# Changing a nanobody against TonB

The starting design is a nanobody (VHH) modelled against a helix and nearby loops of TonB, a bacterial energy transducer. Read every effect on binding below as a prediction, drawn from structures that are themselves computed rather than measured.

Target sequence: MRPPVQATVPAPPAPVPAAPAPAAVPMPQAPDPALEASYRDRIRQAVDAHKHYPRMARRLGVEGRVVLAFTLRADGRLAGVRVAESSGSELLDEAALQAVRDAAPFPPFPEGVGRERWDFTLPLYFALDS

Starting design: QVQLVESGGGLVQAGGSLRLSCAASGAVSSLLGITWFRQAPGKEREFVAAVDLRIGITTYLPSVKGRFTISRDNAKNTVYLQMSSLKPEDTAVYYCGGSVPDPRDSDKYKRYWGQGTQVTVSS

Folding the sequences together gives this model.
């Protein structure tokens, strides 16, 4: 996922008309988008930290992008991973799959997310310094 | 030292073909592989294809597989990129790169680059 949503602290909207009279404190009804974005970034960072450039790919200068699709359970366990878009290199594709497997288990979903399962699509890039 | 020189670029209609050349000179026996990259204006460099010069295995970017083919002429120390069924999105400067072992670090390689050859595909 490309850079996190920019800060949403623009000037607040115009004052809302007088609040409704009822007093009971309602439970939050929808997950906080910032909470989900923060978790997604944590997953991305964990997978990237376990990415290892295959020696043969580095030797030949093979680069590429692998898009992975995987599912996490609320407790952070990996339920499955596959290559959604191949880089064209079996070496890079397998290294990407291994990065997700090695990063598992992930942290449990934060409270307030409200999901039992969460599907992720994550690009991993393999590029060498010039 | 290794020198790499690309040639064969040009202007071509969509659906057309071009053959790029990557001529290597200097210490060519130390080359492990030849890799083609491309860079369109305002975009990051993109891997296109590679060949392992010892065993001949090739790797292709998925969007060009089946349209682009690497071949070699060892007598001329030249690697070719045959490009067929060209599309406007193939428009870029194409570079060849070569890798040579770094004697100081077994996990590192020195890379040599050509100056690039322009490929323009008109619709």
């Amino acid at each position: 996922m490309r850079p996190p949503v920019q800060a949403t602290v623009p000037a607040p909207p115009a004052p809302v008309p007088a609040a409704p009279a009822p007093a009971a404190v309602p439970m939050p009804q929808a997950p906080d988008p910032a909470l989900e974005a923060s978790y997604r970034d944590r997953i991305r960072q964990a997978v990237d930290a376990h990415k290892h450039y295959p020696r043969m790919a580095r030797r030949l200068g093979v680069e590429g992008r692998v898009v992975l699709a995987f599912t996490l359970r609320a407790d952070g366990r990996l339920a499955g991973v596959r290559v959604a878009e191949s880089s064209g290199s079996e070496l890079l594709d397998e290294a990407a799959l291994q990065a997700v497997r090695d990063a598992a288990p992930f942290p449990p979903f934060p409270e307030g997310v409200g999901r039992e399962r969460w599907d992720f699509t994550l690009p991993l890039y393999f590029a060498l310094d010039s | 030292q290794v020198q790499l020189v690309e040639s064969g670029g040009g202007l071509v209609q969509a659906g057309g073909s071009l053959r790029l050349s990557c001529a290597a000179s200097g210490a060519v026996s130390s080359l492990l592989g030849i890799t083609w990259f491309r860079q369109a204006p305002g975009k990051e460099r993109e891997f296109v294809a590679a060949v392992d010069l010892r065993i001949g295995i090739t790797t292709y970017l998925p969007s060009v597989k089946g349209r682009f083919t690497i071949s070699r002429d060892n007598a001329k120390n030249t690697v070719y990129l045959q490009m067929s069924s060209l599309k406007p999105e193939d428009t870029a400067v194409y570079y060849c790169g070569g890798s040579v072992p770094d004697p100081r670090d077994s996990d590192k390689y020195k890379r040599y680059w050509g100056q690039g050859t322009q490929v323009t595909v008109s619709s």

Residues are numbered sequentially along each chain, without an antibody numbering scheme. The binder's variable loops, CDR1 to CDR3, gather around the target's Arg55, Arg58, Arg59 and Leu60. Its framework also takes part: Phe37 and Phe47 rest against target Glu63, and Arg45 forms a salt bridge with that glutamate.

Each candidate makes several changes to the baseline, the best binder so far, and is compared with it.

1. Q: What do V28T and G33N, both in CDR1, do? A: They are predicted to be helpful and enter the baseline. Gly33 only grazes target Leu60, whereas Asn33 rests against it and hydrogen-bonds to the backbone of target Arg59. The pose shifts: binder Thr35 gains a hydrogen bond to target Gly61, while binder Arg45 loses one to target Leu128. Position 28 makes no lasting contact either way, so the new amide is the likelier contributor.

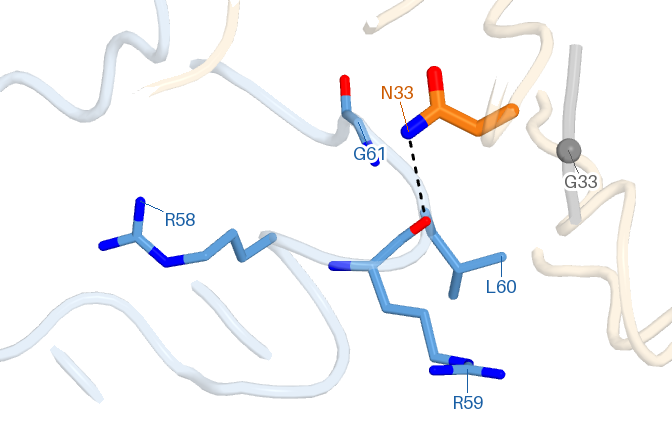
G33N beside target Arg58, Arg59, Leu60 and Gly61, with the old side chain gray, the new one orange and target residues blue. Throughout, dashed lines are the polar contacts of just the one model drawn; the text goes by what most predictions agree on, which may be fewer bonds.

2. Q: How does D52F in CDR2 fare with Y109W and R111Y in CDR3? A: The predicted effect is strongly negative, and the baseline stays. All three new rings touch the target in a shifted pose, but the salt bridges from binder Asp52 to target Arg59 and from binder Arg111 to target Glu63 disappear. Aromatic packing seems a poor substitute for these charge pairs.

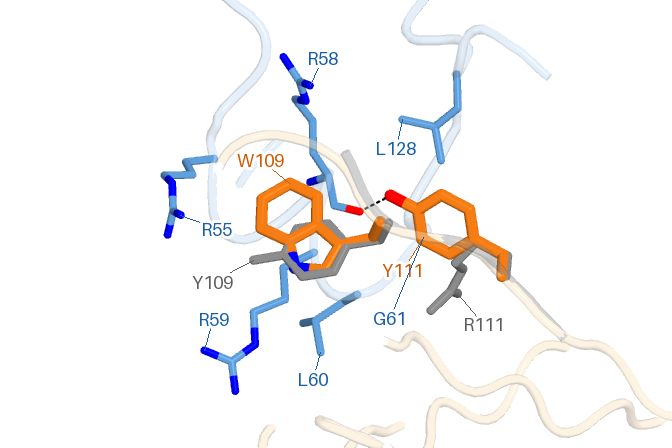
R111Y and Y109W near target Arg55, Arg58, Gly61 and Leu128, with the old binder laid onto the new pose.

3. Q: What if Y109W is paired with I55Y in CDR2? A: The pair is predicted to be harmless, but brings no gain and is not kept. Binder position 55 still lies against target Arg59, and position 109 against target Arg58. The larger side chains find no new partners.

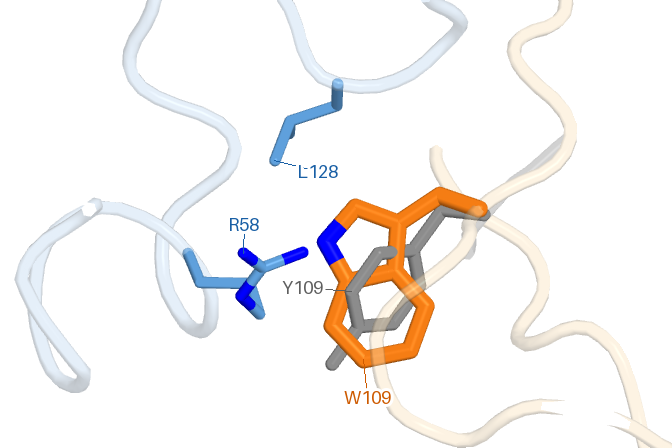
Y109W beside target Arg58 and Leu128.

4. Q: What follows from D52Y in CDR2 with R104Q and R111N in CDR3? A: The candidate underperforms badly in silico, with no reliable pose. Arg104 has no stable contact to lose, but replacing Asp52 and Arg111 again removes the charges that pair with target Arg59 and Glu63, a plausible cause.

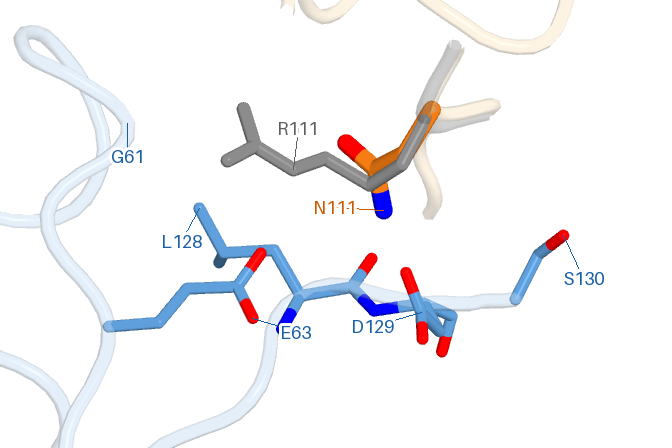
R111N laid onto the earlier pose, near target Gly61, Glu63 and Leu128.

5. Q: What about L32Q, V51T and D107G, one in each CDR? A: They are predicted to stabilize the complex and are carried forward. Binder positions 32 and 51 only brush target Arg59 and Leu60, respectively, both before and after. Gly107 gives up the backbone hydrogen bond that Asp107 makes to target Arg58. The contacts do not explain the gain.

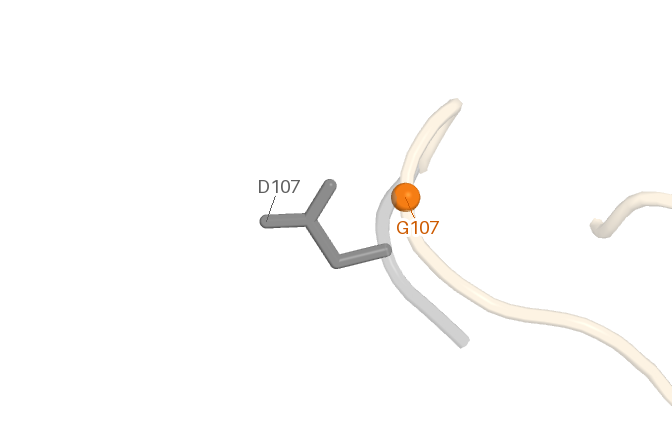
D107G, with no target residue close enough to draw.

6. Q: How do Q32L in CDR1 and S99A in CDR3 perform? A: They are predicted to be very harmful, and the binder cannot be placed with confidence. In the baseline, Gln32 skims target Arg59, and Ser99 skims target Gly61 and Leu128. Such light contacts explain little. Earlier baselines tolerate Leu32, which casts suspicion on the lost serine hydroxyl.

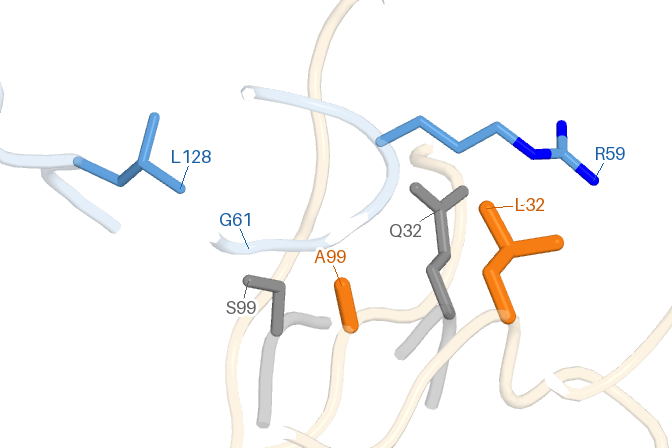
Q32L and S99A with target Arg59, Gly61 and Leu128.

7. Q: What happens with T51P and I57V in CDR2 plus Y109L in CDR3? A: The set is predicted to destabilize the complex severely, leaving no dependable pose. In the baseline, Ile57 covers target Met56 and Leu60, and Tyr109 leans on target Arg58. Smaller side chains may loosen that packing, while proline may distort the binder's backbone.

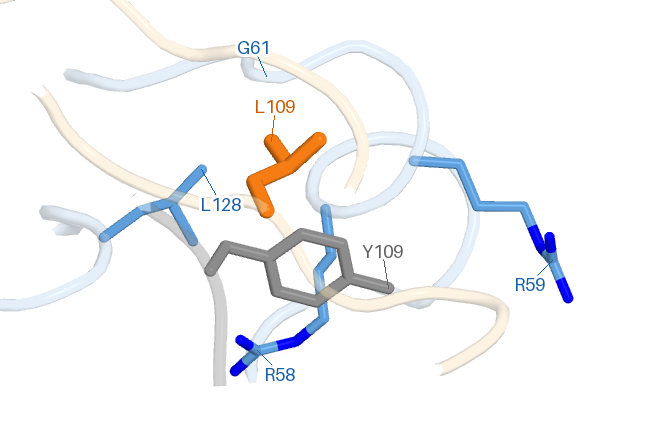
Y109L near target Arg58, Arg59, Gly61 and Leu128.

8. Q: What comes of T35S in CDR1 with T51V and D52N in CDR2? A: The predicted effect is sharply negative, and no convincing pose emerges. Asn52 keeps aspartate's shape but lacks the charge that pairs with target Arg59. Ser35 lacks a methyl that may steady threonine's hydrogen bonds to the backbone of target Leu60 and Gly61. Either could matter, while Val51 simply restores the starting residue.

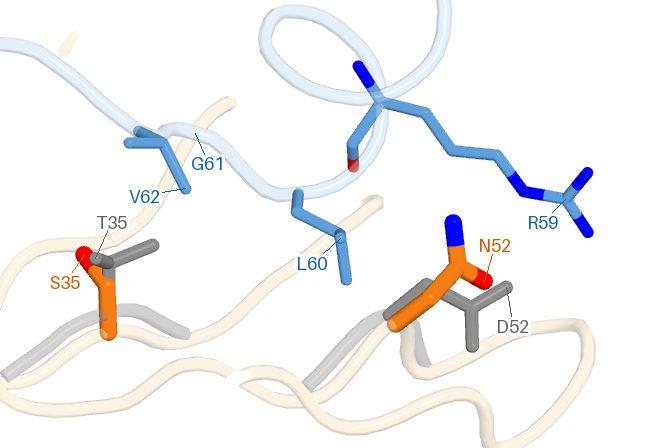
T35S and D52N laid onto the earlier pose, beside target Arg59, Leu60, Gly61 and Val62.

9. Q: Where do A50M and I57W in CDR2, with R111L in CDR3, lead? A: The candidate underperforms by a wide margin in silico and adopts a different pose. Met50 and Trp57 leave target Leu60 for a patch that includes target Tyr39 and Arg42. Leu111 holds no contact, forfeiting the bridge to target Glu63. The added bulk may not fit the original site.

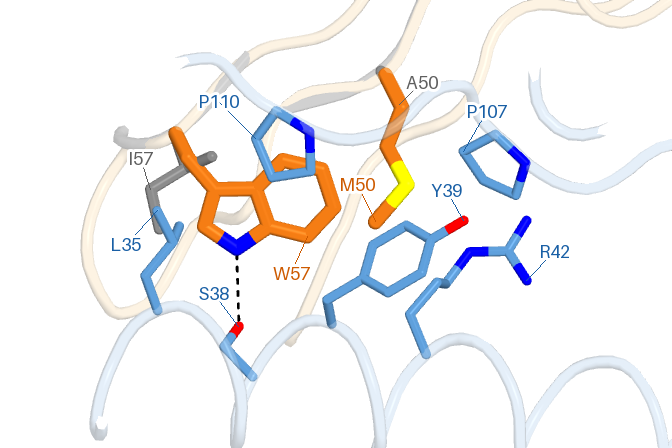
I57W and A50M near target Ser38, Tyr39, Arg42 and Pro107, with the old binder laid onto the new pose.

10. Q: What is the effect of A50F in CDR2 with Y109E and R111H in CDR3? A: The trio is predicted to be highly harmful and yields no trustworthy pose. Ala50 sits against target Leu60, where a phenyl ring may be crowded. Histidine, shorter than arginine and mostly neutral, is unlikely to preserve the bridge to target Glu63.

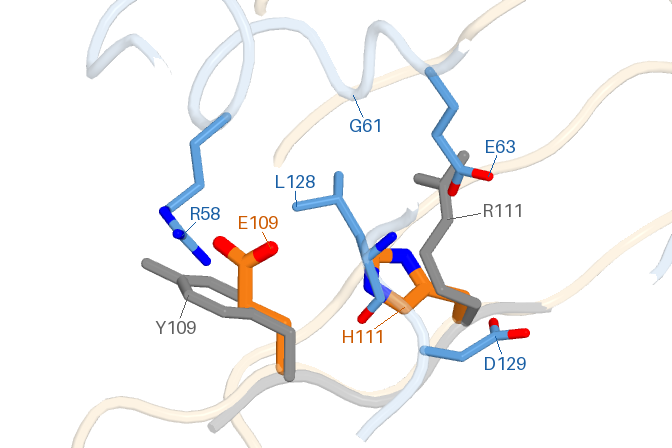
R111H and Y109E laid onto the earlier pose, near target Arg58, Glu63 and Leu128.

11. Q: How do A50G and T51L in CDR2 work with S99P in CDR3? A: They are predicted to destabilize the complex greatly, and the pose is unresolved. Gly50 loses the methyl that meets target Leu60. Thr51 and Ser99 hardly reach the target, so their replacements may act through the binder's own shape.

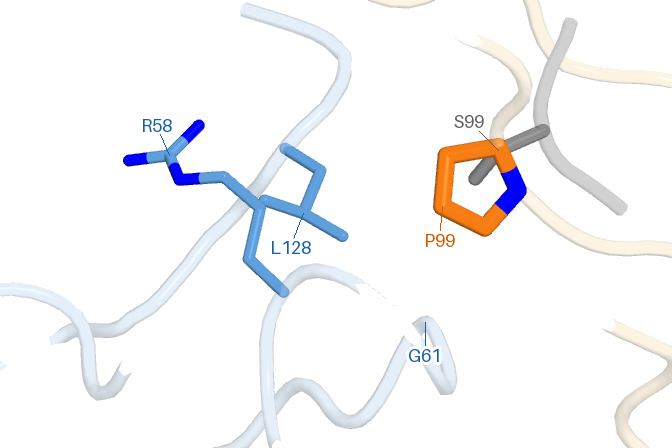
S99P beside target Arg58, Gly61 and Leu128.

12. Q: What if A50F and Y109E come with T59N in CDR2? A: The predicted effect is strongly negative, with no credible pose even though binder Arg111 remains. The binder's Ala50 and Thr59 both touch target Leu60, and a bulky ring and a polar amide may suit that leucine poorly. The role of Y109E cannot be separated here.

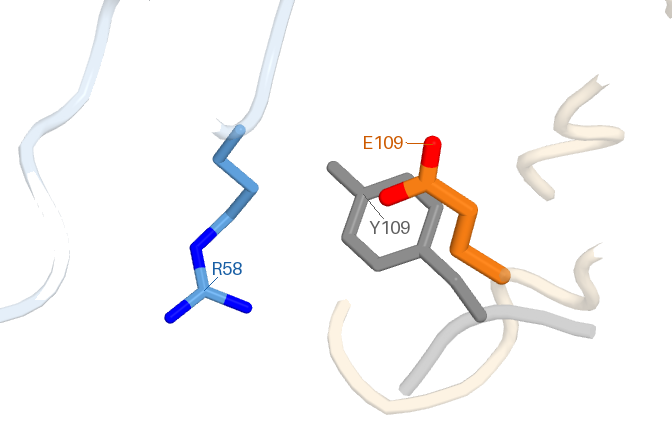
Y109E laid onto the earlier pose, beside target Arg58.

13. Q: And if Y109E comes with R54K in CDR2 and G107Q in CDR3? A: The candidate outperforms the baseline in silico and replaces it. Glu109 keeps tyrosine's packing against target Arg58 and adds a salt bridge to it, contact with target Leu128 and a backbone hydrogen bond to target Ser130. The Gln107 backbone bonds to target Arg58, while position 54 stays unengaged. Charge matching plausibly helps, suggesting that candidates 10 and 12 suffer from their other changes, perhaps the shared A50F.

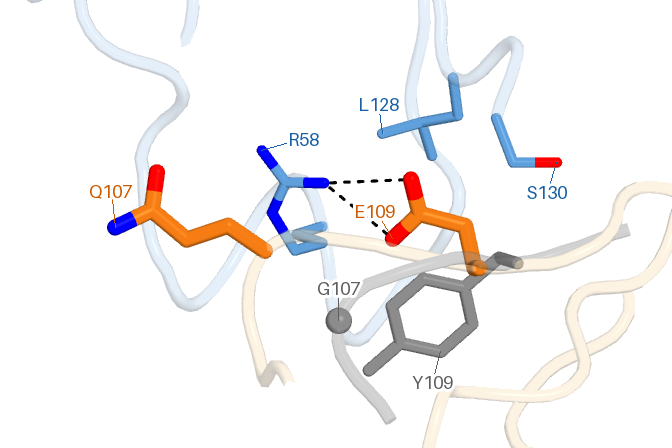
Y109E and G107Q with target Arg58, Leu128 and Ser130.

14. Q: What do T51Y in CDR2 and E109I in CDR3 bring? A: They are predicted to be harmful and are dropped. Ile109 still touches target Arg58 and Leu128, but the salt bridge and the bond to target Ser130 are gone. Tyr51 finds no steady partner, and binder Thr35 loses its bond to target Gly61. Packing alone seems less useful at position 109 than packing with charge.

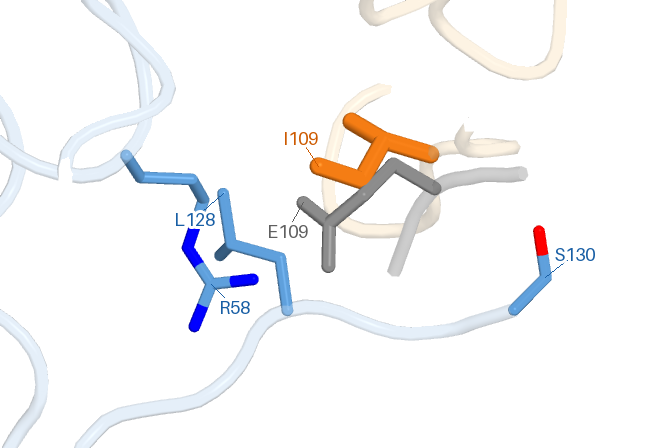
E109I beside target Arg58, Leu128 and Ser130.

15. Q: How does T59A in CDR2 combine with E109Q and R111L in CDR3? A: The candidate underperforms heavily in silico. Gln109 bonds to the backbone of target Arg58 and Leu111 touches target Leu128, but neither can form a salt bridge. Ala59 also loses hold of target Leu60. Lost charge pairing and lost packing probably both contribute.

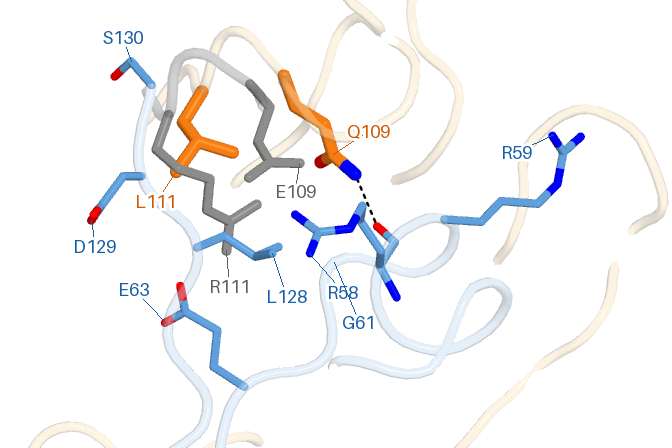
E109Q and R111L near target Arg58, Glu63, Leu128 and Ser130.

16. Q: What results from D52G and I55L in CDR2 with K110N in CDR3? A: They are predicted to be very harmful, leaving the pose uncertain. Asp52 and Ile55 both engage target Arg59 in the baseline, whereas Lys110 merely grazes target Ser130. Losing the acid beside that arginine is the likeliest explanation.

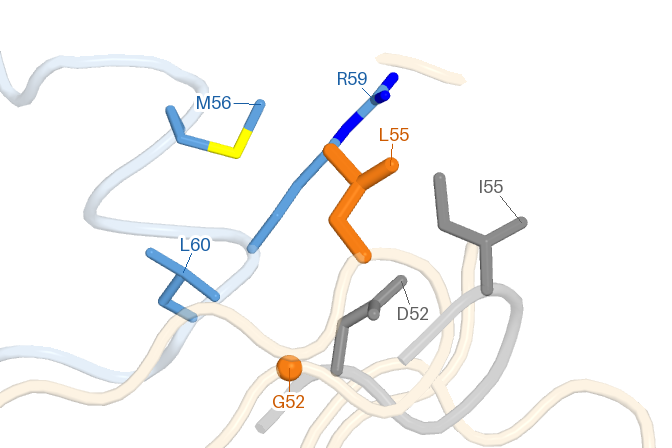
D52G and I55L with target Met56, Arg59 and Leu60.

17. Q: What about N33T, D52E and S99Y, one in each CDR? A: The predicted effect is large and negative, with no reliable pose. Threonine may not reproduce Asn33's hydrogen bonds to the backbone of target Arg58 and Arg59. Glu52 keeps the charge but lengthens its reach, and Tyr99 adds bulk near target Leu128. Any of the three could be responsible.

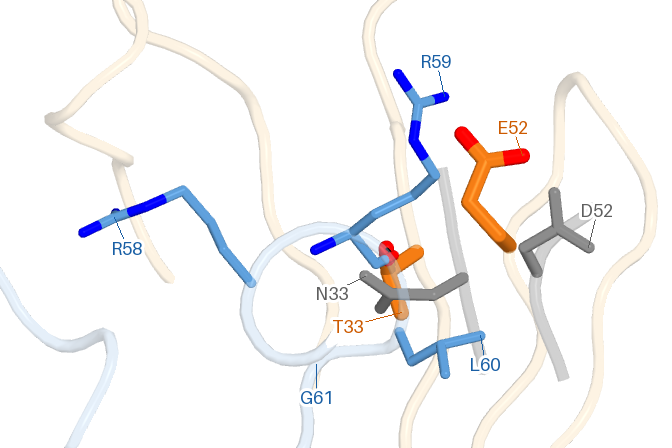
N33T and D52E beside target Arg58, Arg59, Leu60 and Gly61.

The best design overall is candidate 13, which far outperforms the start in silico. Relative to the start, it carries V28T, L32Q, G33N, V51T, R54K, D107Q and Y109E.

Final sequence: QVQLVESGGGLVQAGGSLRLSCAASGATSSLQNITWFRQAPGKEREFVAATDLKIGITTYLPSVKGRFTISRDNAKNTVYLQMSSLKPEDTAVYYCGGSVPDPRDSQKEKRYWGQGTQVTVSS

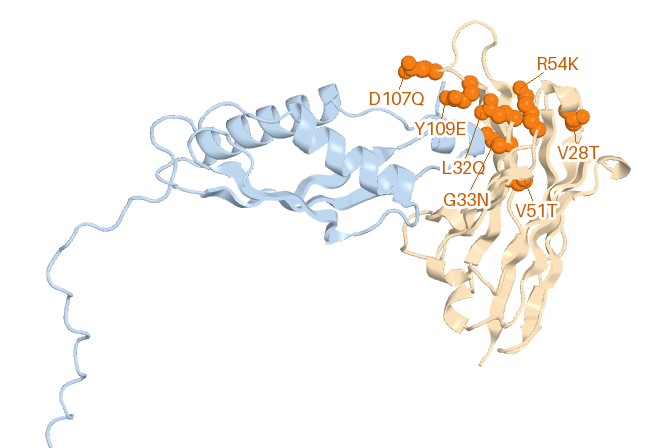
The final complex, with the target pale blue, the binder pale orange and side chains that differ from the start as orange spheres.

Against this site on TonB, the predictions favor matched charges: binder Asp52 and Glu109 opposite target Arg59 and Arg58, and binder Arg111 opposite target Glu63. The framework adds bridges from Arg45 to target Glu63 and from Glu44 to target Arg65, though no candidate tests them.

The predictions also favor compact polar side chains, binder Asn33 and Thr35, that hydrogen-bond to the target backbone from Arg58 to Gly61. Around target Leu60, they favor modestly sized packing from binder Ala50, Ile57 and Thr59.

Because changes come in groups, the cautions are inferences. The predictions argue against neutralizing binder positions 52, 109 or 111, putting bulk at position 50, replacing Ser99, or trading salt bridges for aromatic packing.